# Fitting an antibody to a small DNA-binding protein

The surface our antibody covers is a helix near the C-terminus of a DNA-binding protein from Prevotellaceae, together with the chain's last residue and part of its N-terminal stretch. It is a largely hydrophobic patch with a few charges mixed in. All structures and outcomes here are computed, so each change in binding is a prediction rather than a measurement.

The target: MIITEPQVTPTGLYNMSQAAKALEIDRHTLARYAANGDIKFRVRKVSKQKLVTGSEIIKCWKTMYL

The starting antibody Fv: VH: QVQLVESGGGVVQPGRSLRLSCAASGFTFSSYAMHWVRQAPGKGLEWVAVIRRDEGNKYYTDSVKGRFTISRDNSKNTLYLQMNTLRAEDTAVYYCARNIPIFRGGVYFAMDVWGKGTTVTVSS VL: DIQMTQSPSSLSASVGDRVTITCRASQSISSDLNWYQQKPGKAPKLLIYAASSLQSGVPSRFSGSGSGTDFTLTISSLQPEDFATYYCQQDFRISFTFGGGTKVEIK

The two are predicted to dock like this:
């Protein structure tokens, strides 16, 4: 599968749905990456929203070529 | 000892094809992502392509997309570059290079082992 | 693509001199910058990865520094075997762009 480079700003914050779309993968695949430590997210205390930086998305995308 | 040896270079006319090979020895070839990098005469280095250790994902510089195909045969410890529709600007020494191993969860694309290079000349 | 600008394009130095080479990225690349040495007719050799991490087997007179957009390779005391061309390379985005090179010559 050929995946295009994610169109994200490195300092930007993205929710899990946005991150999955930027990486062109489904949410099950993204969850597996997170469980394996291939992408790090933070959880906001009040909303419980999971967020990742654009830099983490780019880093995760690059691991697909290792 | 770790070694990469390229072969398959030569002189070809524009529009023709050439297949480069890179024989790996002295390390577990299937554990490493691999690269092709080229250098035109008297010029600097230009990255060409990368392939994942299991031949899963591939990525190319824009100038070669649709014309070049990177591949590998892990059972033969060999990396390949199929070059189609060659142009004069593809004239270069082509190096194969090994990606540095993954360490402490870092994501690095530095190239720690390089072959000697093979020369491709595209001219009428 | 991320453009990598090296300066100077060439320099002349004597054995024992302290040499500095700079590399500037067109956008922030964090610390995702590598340095290579290449002698005429030879393949490049990795010196430094991740801006400042010295590759195994590379003499300690080589050091790297910087983050963001501005990076420096330093040779603390130039040796005869260090006359070569030096390249920086970003690996922040997968295009893996090289700088144009800096030739270090005798004198």
């Amino acid at each position: 599968m050929i995946i295009t480079e994610p169109q994200v700003t490195p300092t930007g914050l993205y929710n899990m749905s946005q991150a999955a779309k930027a990486l062109e993968i489904d949410r099950h695949t993204l969850a597996r990456y997170a469980a394996n430590g291939d992408i790090k997210f933070r959880v906001r205390k009040v909303s419980k929203q999971k967020l990742v930086t654009g830099s983490e998305i780019i880093k995760c995308w690059k691991t697909m070529y290792l | 000892q770790v070694q990469l040896v390229e072969s398959g270079g030569g002189v070809v006319q524009p529009g023709r094809s050439l297949r480069l090979s890179c024989a790996a020895s002295g390390f577990t070839f299937s554990s490493y992502a691999m690269h092709w990098v080229r250098q035109a005469p008297g010029k600097g280095l230009e990255w060409v392509a990368v392939i994942r250790r299991d031949e899963g994902n591939k990525y190319y510089t824009d100038s070669v997309k649709g014309r070049f195909t990177i591949s590998r045969d892990n059972s033969k410890n060999t990396l390949y570059l199929q070059m189609n529709t060659l142009r004069a600007e593809d004239t270069a020494v082509y190096y194969c290079a090994r990606n540095i191993p993954i360490f402490r969860g870092g994501v690095y694309f530095a190239m720690d082992v390089w072959g000697k290079g093979t020369t491709v000349t595209v001219s009428s | 693509d991320i453009q990598m600008t090296q300066s100077p394009s060439s320099l002349s130095a004597s054995v024992g001199d302290r040499v500095t080479i700079t590399c500037r990225a067109s956008q922030s690349i964090s610390s995702d910058l590598n340095w290579y040495q290449q002698k005429p007719g030879k393949a490049p050799k990795l010196l430094i990865y991740a801006a400042s991490s010295l590759q195994s087997g590379v003499p300690s007179r080589f050091s790297g520094s910087g983050s963001g957009t501005d990076f420096t390779l330093t040779i603390s005391s130039l040796q005869p075997e260090d006359f070569a061309t030096y390249y920086c390379q970003q690996d922040f985005r997968i295009s893996f762009t090289f700088g144009g090179g800096t030739k270090v010559e005798i004198k």

Antibody residues are marked VH or VL and numbered sequentially along each chain, not by an antibody numbering scheme. Each round tests one swap on the working design, the best one found so far.

## Round 1: VL R93L

Q: Is a colleague right to think that VL R93L binds more poorly than the starting design?

A: No, it is predicted to bind more strongly. In CDR-L3, the arginine forms a salt bridge with target E5, hydrogen-bonds to the backbone of target V8 and lies against target I58. Leucine gives up both polar bonds and rests against target E5 and W61. A compact hydrophobic group may suit this spot better, since an exposed salt bridge often gains little over contact with water. The swap joins the working design.

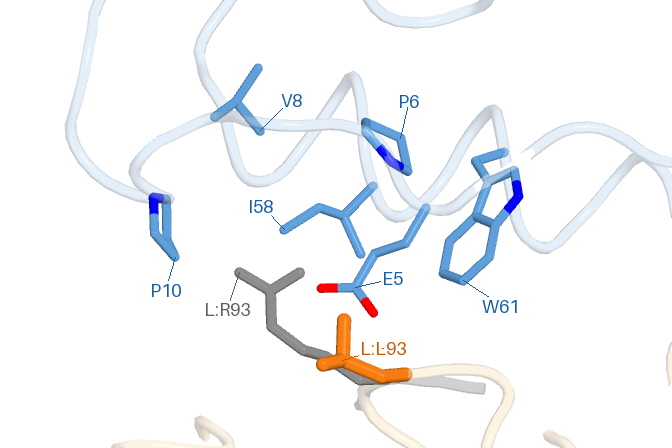
VL R93L, with the old side chain in gray, the new one in orange and target residues, including E5, V8, I58 and W61, in blue. In every panel, a dashed line is a polar contact in that particular model; the text goes by what most predictions agree on, which may be fewer bonds.

## Round 2: VH Y59F

Q: What does VH Y59F do to complex formation?

A: Complex formation is predicted to be disfavored. This CDR-H2 tyrosine touches target I2, W61 and Y65, while phenylalanine keeps only Y65. VL L93 also loses touch with target W61. The shorter, still rigid side chain seems unable to reach across the patch, and the tyrosine stays.

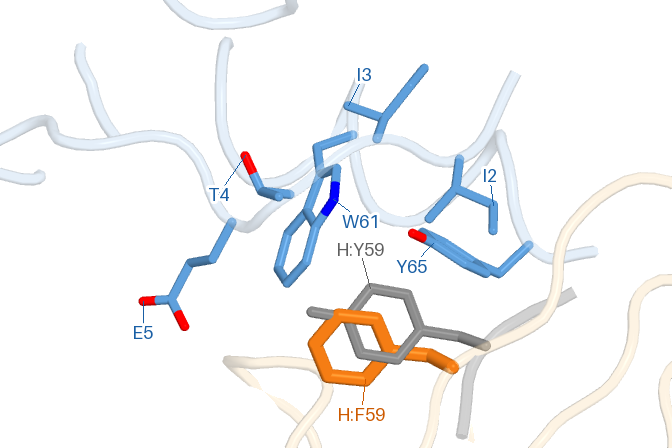
VH Y59F beside target I2, W61 and Y65.

## Round 3: VH V50K

Q: Does VH V50K strengthen the hold on the target?

A: No, predicted binding gets much weaker. The CDR-H2 valine only grazes target Y65, and with lysine the complex cannot be modelled reliably. So slight a contact does not explain the loss, though a long, charged side chain may be hard to bury here. We keep valine.

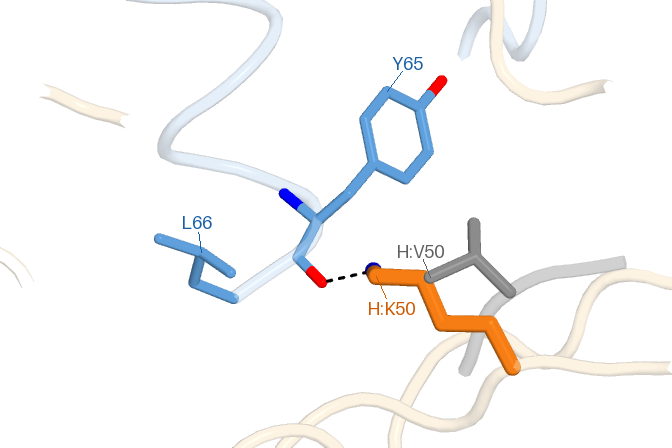
VH V50K near target Y65 and L66.

## Round 4: VH R52G

Q: Would a VH R52G variant lose its grip?

A: Yes, its predicted grip loosens sharply. The CDR-H2 arginine lies along target Y65 and L66, the last two residues of the chain. Glycine leaves no trustworthy binding arrangement, perhaps because it strips away that contact surface and makes the loop more flexible. The swap is dropped.

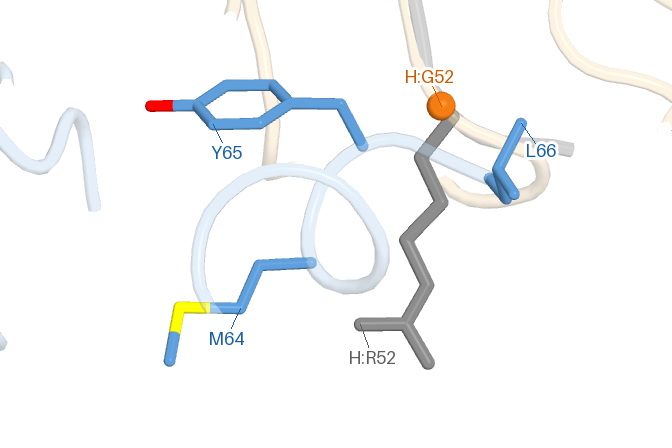
VH R52G overlaid on the earlier design's pose, with target M64, Y65 and L66.

## Round 5: VH R52L

Q: How does VH R52L change binding?

A: It badly erodes predicted binding. Leucine offers a hydrophobic side chain in place of the arginine against target Y65 and L66, yet the antibody finds no convincing placement. Arginine's length or polar tip probably matters as well as its carbon stem, and we keep it.

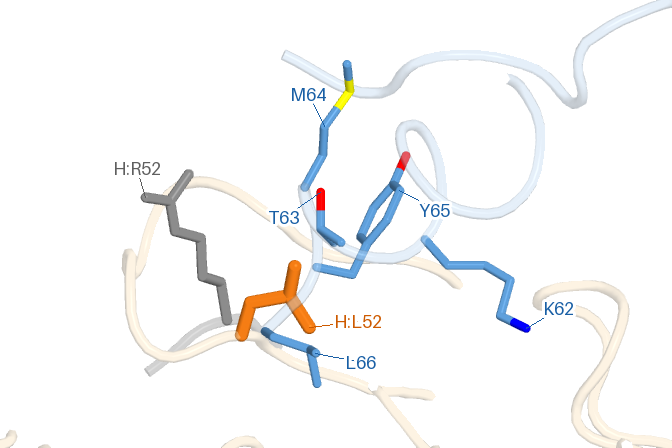
VH R52L overlaid on the earlier design's pose, with target residues K62 through L66.

## Round 6: VL F92G

Q: A colleague suspects that VL F92G binds more poorly than the working design. Is that so?

A: Yes, it is predicted to bind far more poorly. The CDR-L3 phenylalanine covers target P10 and I58, and its backbone hydrogen-bonds to target K62. With glycine, the modelled complex becomes uncertain. Losing the ring likely uncovers a hydrophobic patch and may unsettle that backbone bond, so phenylalanine stays.

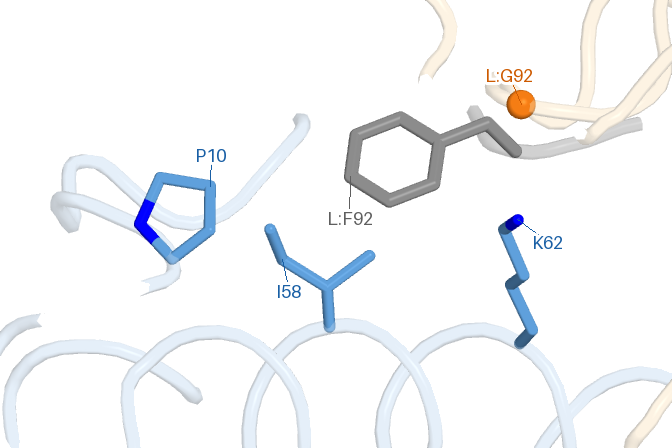
VL F92G with target P10, I58 and K62.

## Round 7: VL D91Q

Q: How should VL D91Q affect complex formation?

A: It is predicted to leave complex formation about the same. This CDR-L3 residue hydrogen-bonds to target K62 through its backbone, and glutamine does so too. That plausibly explains why the negative charge can go. With no clear gain, the working design is unchanged.

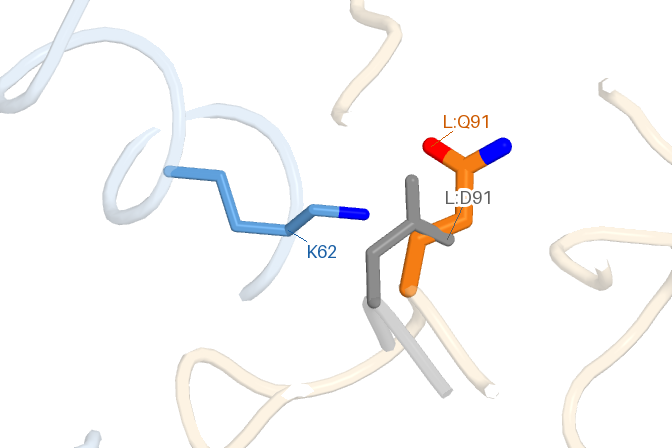
VL D91Q next to target K62.

## Round 8: VH F109Y

Q: Does VH F109Y make the antibody hold on more firmly?

A: No, binding is expected to weaken greatly. In CDR-H3, the phenylalanine nestles among target K62, Y65 and L66. Tyrosine adds only a hydroxyl, yet no dependable complex emerges. The site may have neither room nor a partner for a polar group, and we leave the swap behind.

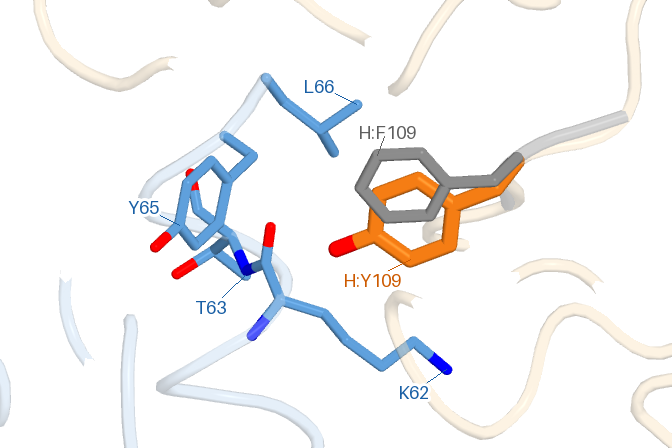
VH F109Y overlaid on the earlier design's pose, with target K62, Y65 and L66.

## Round 9: VH V107F

Q: If we made VH V107F, would the grip slip?

A: Yes, the computed grip is far looser. This CDR-H3 valine sits against the target helix at K59, K62 and T63. With phenylalanine, it is unclear how the antibody docks. The large ring probably crowds the helix, so valine remains.

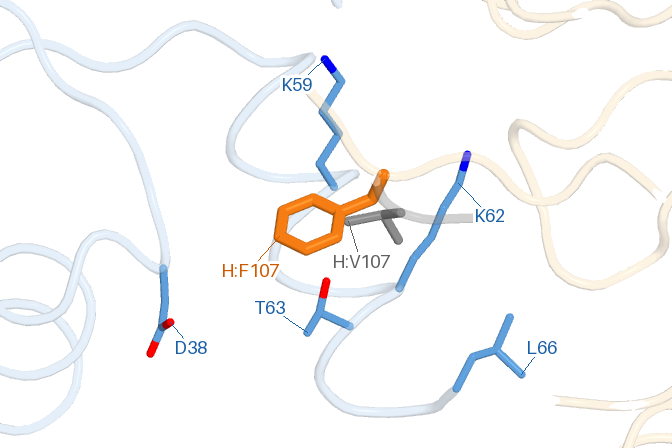
VH V107F with target K59, K62 and T63.

## Round 10: VH I102W

Q: Briefly, what does VH I102W do to binding?

A: It leaves predicted binding roughly as is. Isoleucine and tryptophan both touch target L66 from CDR-H3. There seems to be room for the larger side chain, but it picks up no new partner and is not carried forward.

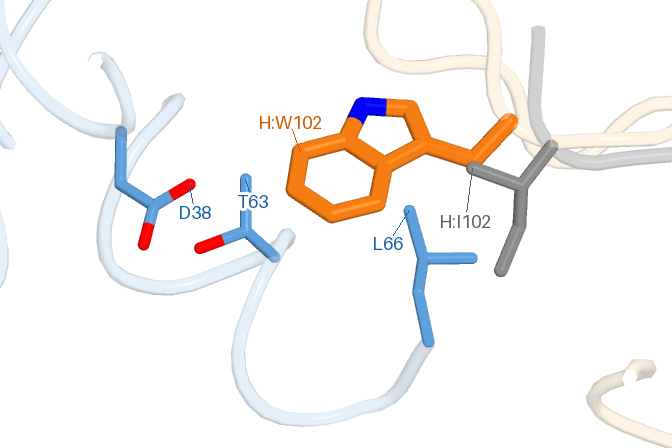
VH I102W near target D38, T63 and L66.

## Round 11: VH F109W

Q: Is it true, as a colleague thinks, that VH F109W is a poorer binder than the working design?

A: Yes, and by a wide predicted margin. Replacing the phenylalanine between target K62, Y65 and L66 with tryptophan leaves the docking in doubt. Together with the tyrosine result, this suggests a snug site where being aromatic is not enough. Phenylalanine stays.

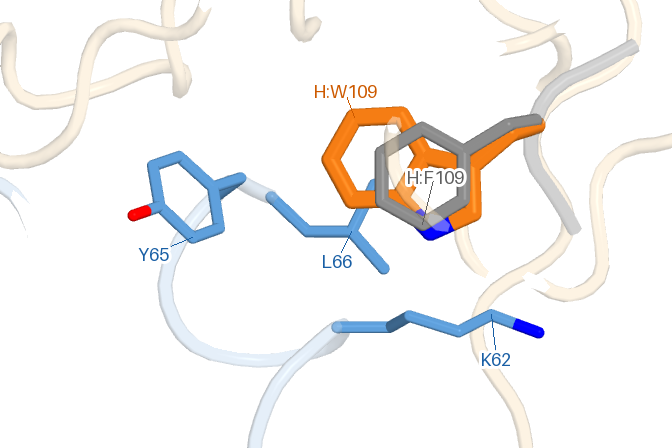
VH F109W overlaid on the earlier design's pose, with target K62, Y65 and L66.

## Round 12: VH Y59M

Q: What is the forecast for complex formation with VH Y59M?

A: Complex formation is predicted to be favored. Methionine keeps the tyrosine's contacts with target I2 and Y65, though both it and VL L93 lose target W61. Phenylalanine caused those same W61 losses but also let go of target I2, so a flexible side chain that still reaches I2 may be the difference. The contacts alone do not show why methionine beats tyrosine. VH Y59M joins VL R93L in the working design.

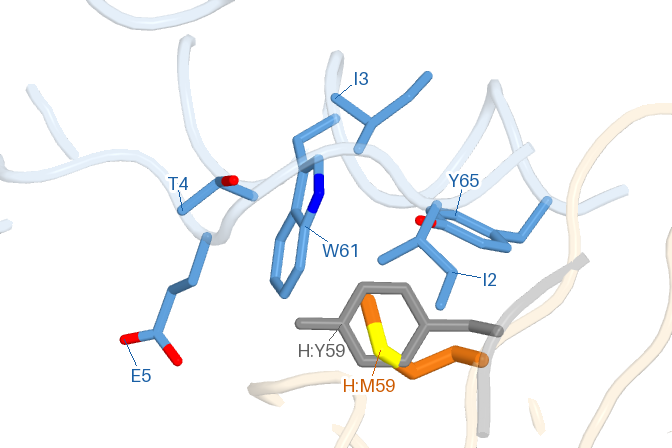
VH Y59M beside target I2, W61 and Y65.

## Round 13: VH R52V

Q: Does VH R52V strengthen binding?

A: No, modelled binding falls steeply. In the current working design, the arginine hydrogen-bonds to the backbone of target M64 as well as touching target Y65 and L66. Valine gives no reliable complex. Like glycine and leucine, it lacks both the reach and the hydrogen-bonding tip, which may explain all three results. We retain arginine.

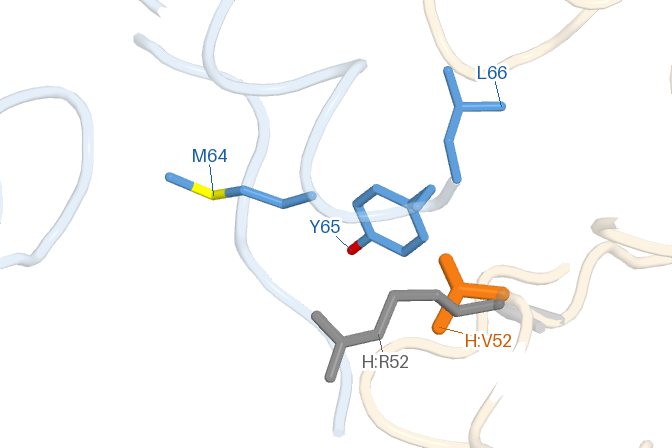
VH R52V overlaid on the earlier design's pose, with target M64, Y65 and L66.

## Round 14: VH F109E

Q: Would VH F109E loosen the antibody's grip?

A: Yes, the predicted grip loosens drastically. Glutamate could in principle pair with target K62, but no credible bound arrangement appears. It probably puts a charge where target Y65, L66 and the stem of K62 need a well-fitted nonpolar ring. The swap is set aside.

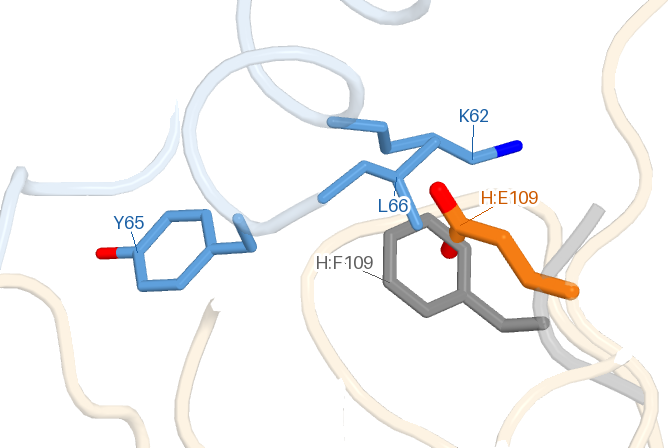
VH F109E overlaid on the earlier design's pose, with target K62, Y65 and L66.

## Round 15: VH N57T

Q: In short, how does binding respond to VH N57T?

A: Predicted binding hardly moves. The CDR-H2 asparagine touches target I3, M64 and Y65 and hydrogen-bonds to the M64 backbone. Threonine does all of this too, so either small polar residue appears to serve. The working design keeps asparagine.

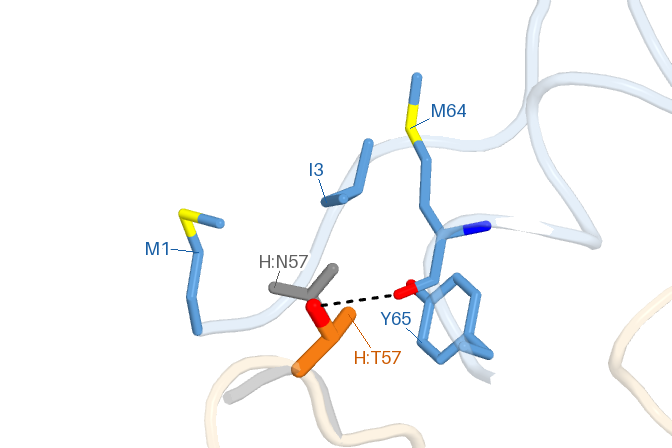
VH N57T with target I3, M64 and Y65.

## Round 16: VH V107A

Q: A colleague expects VH V107A to bind more poorly than the working design. Do you agree?

A: No, predicted binding is comparable. Alanine loses valine's contacts with target K59 and T63, but still touches target K62 and adds a backbone hydrogen bond to it. Elsewhere, the backbone of VH G105 gains a hydrogen bond to target K59, while VL L93 loses a contact with target I58. These gains and losses may cancel, and the position seems to tolerate shrinking far better than growing. Valine stays.

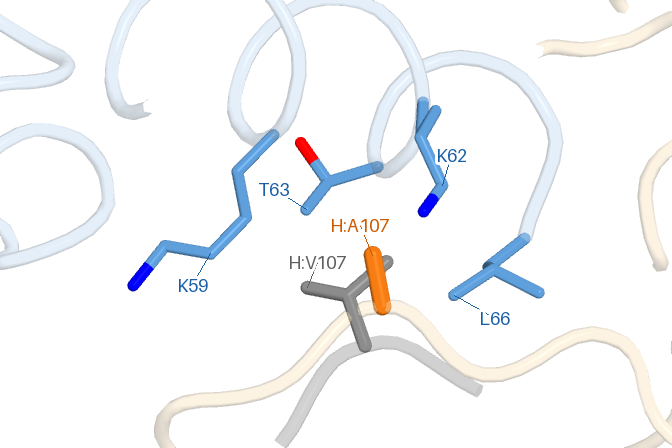
VH V107A with target K59, K62 and T63.

## Round 17: VH K58W

Q: What should we expect of complex formation with VH K58W?

A: The prediction is that it becomes more favorable. The CDR-H2 lysine meets target M1 only through a backbone-to-backbone hydrogen bond. Tryptophan keeps that bond and also lies against target M1 and I2. Its broad ring likely shelters these hydrophobic residues from water, and the swap is carried forward.

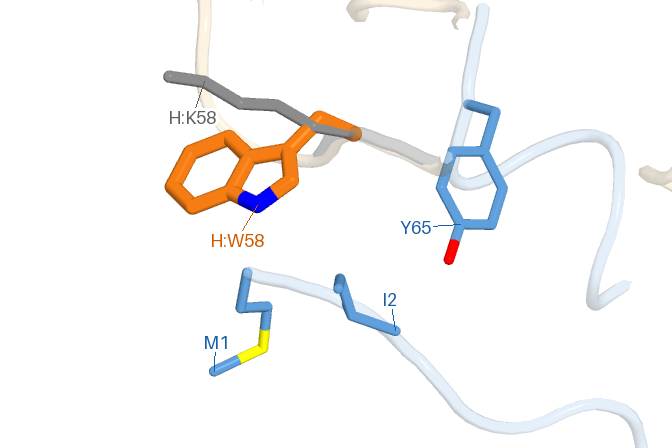
VH K58W with target M1, I2 and Y65.

## What this target wants

The best design carries VL R93L + VH Y59M + VH K58W. It is predicted to bind far better than the starting antibody, although confidence in its modelled interface is only moderate.

Its sequence: VH: QVQLVESGGGVVQPGRSLRLSCAASGFTFSSYAMHWVRQAPGKGLEWVAVIRRDEGNWMYTDSVKGRFTISRDNSKNTLYLQMNTLRAEDTAVYYCARNIPIFRGGVYFAMDVWGKGTTVTVSS VL: DIQMTQSPSSLSASVGDRVTITCRASQSISSDLNWYQQKPGKAPKLLIYAASSLQSGVPSRFSGSGSGTDFTLTISSLQPEDFATYYCQQDFLISFTFGGGTKVEIK

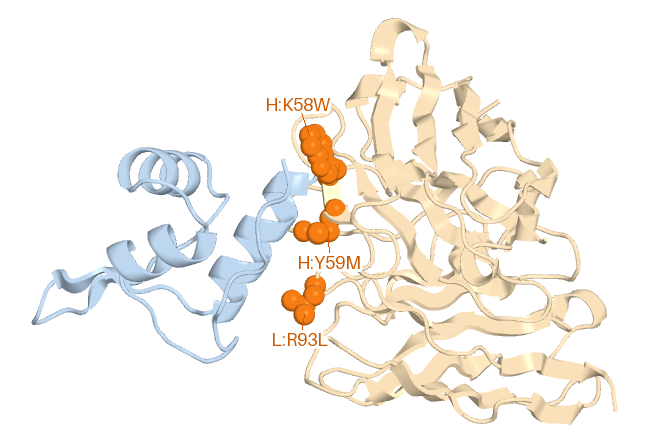
The whole final complex, with the target in pale blue, the antibody in pale orange and the side chains that differ from the start as orange spheres.

The predictions favor preserving the residues around the target's C-terminal end. That means a long, hydrogen-bonding arginine at VH 52 against target M64, Y65 and L66, an unadorned phenyl ring at VH 109 among target K62, Y65 and L66, and another at VL 92 over target P10 and I58. Target K62 is also held by a salt bridge from VL D32, which was never varied, and by backbone bonds from VL 91 and 92.

The predicted gains come from hydrophobic side chains facing the target's N-terminal stretch: leucine at VL 93 by target E5, I58 and W61, flexible methionine at VH 59 between target I2 and Y65, and broad tryptophan at VH 58 over target M1 and I2. There is some latitude at VL 91, which works through its backbone, at VH 57, which accepts either small polar residue tested, and at VH 102, which takes a larger hydrophobic one.

The predictions argue against lysine at VH 50, shorter nonpolar replacements at VH 52, phenylalanine at VH 59 and glycine at VL 92. They also favor keeping VH 107 small, and keeping extra bulk, polarity and charge out of VH 109.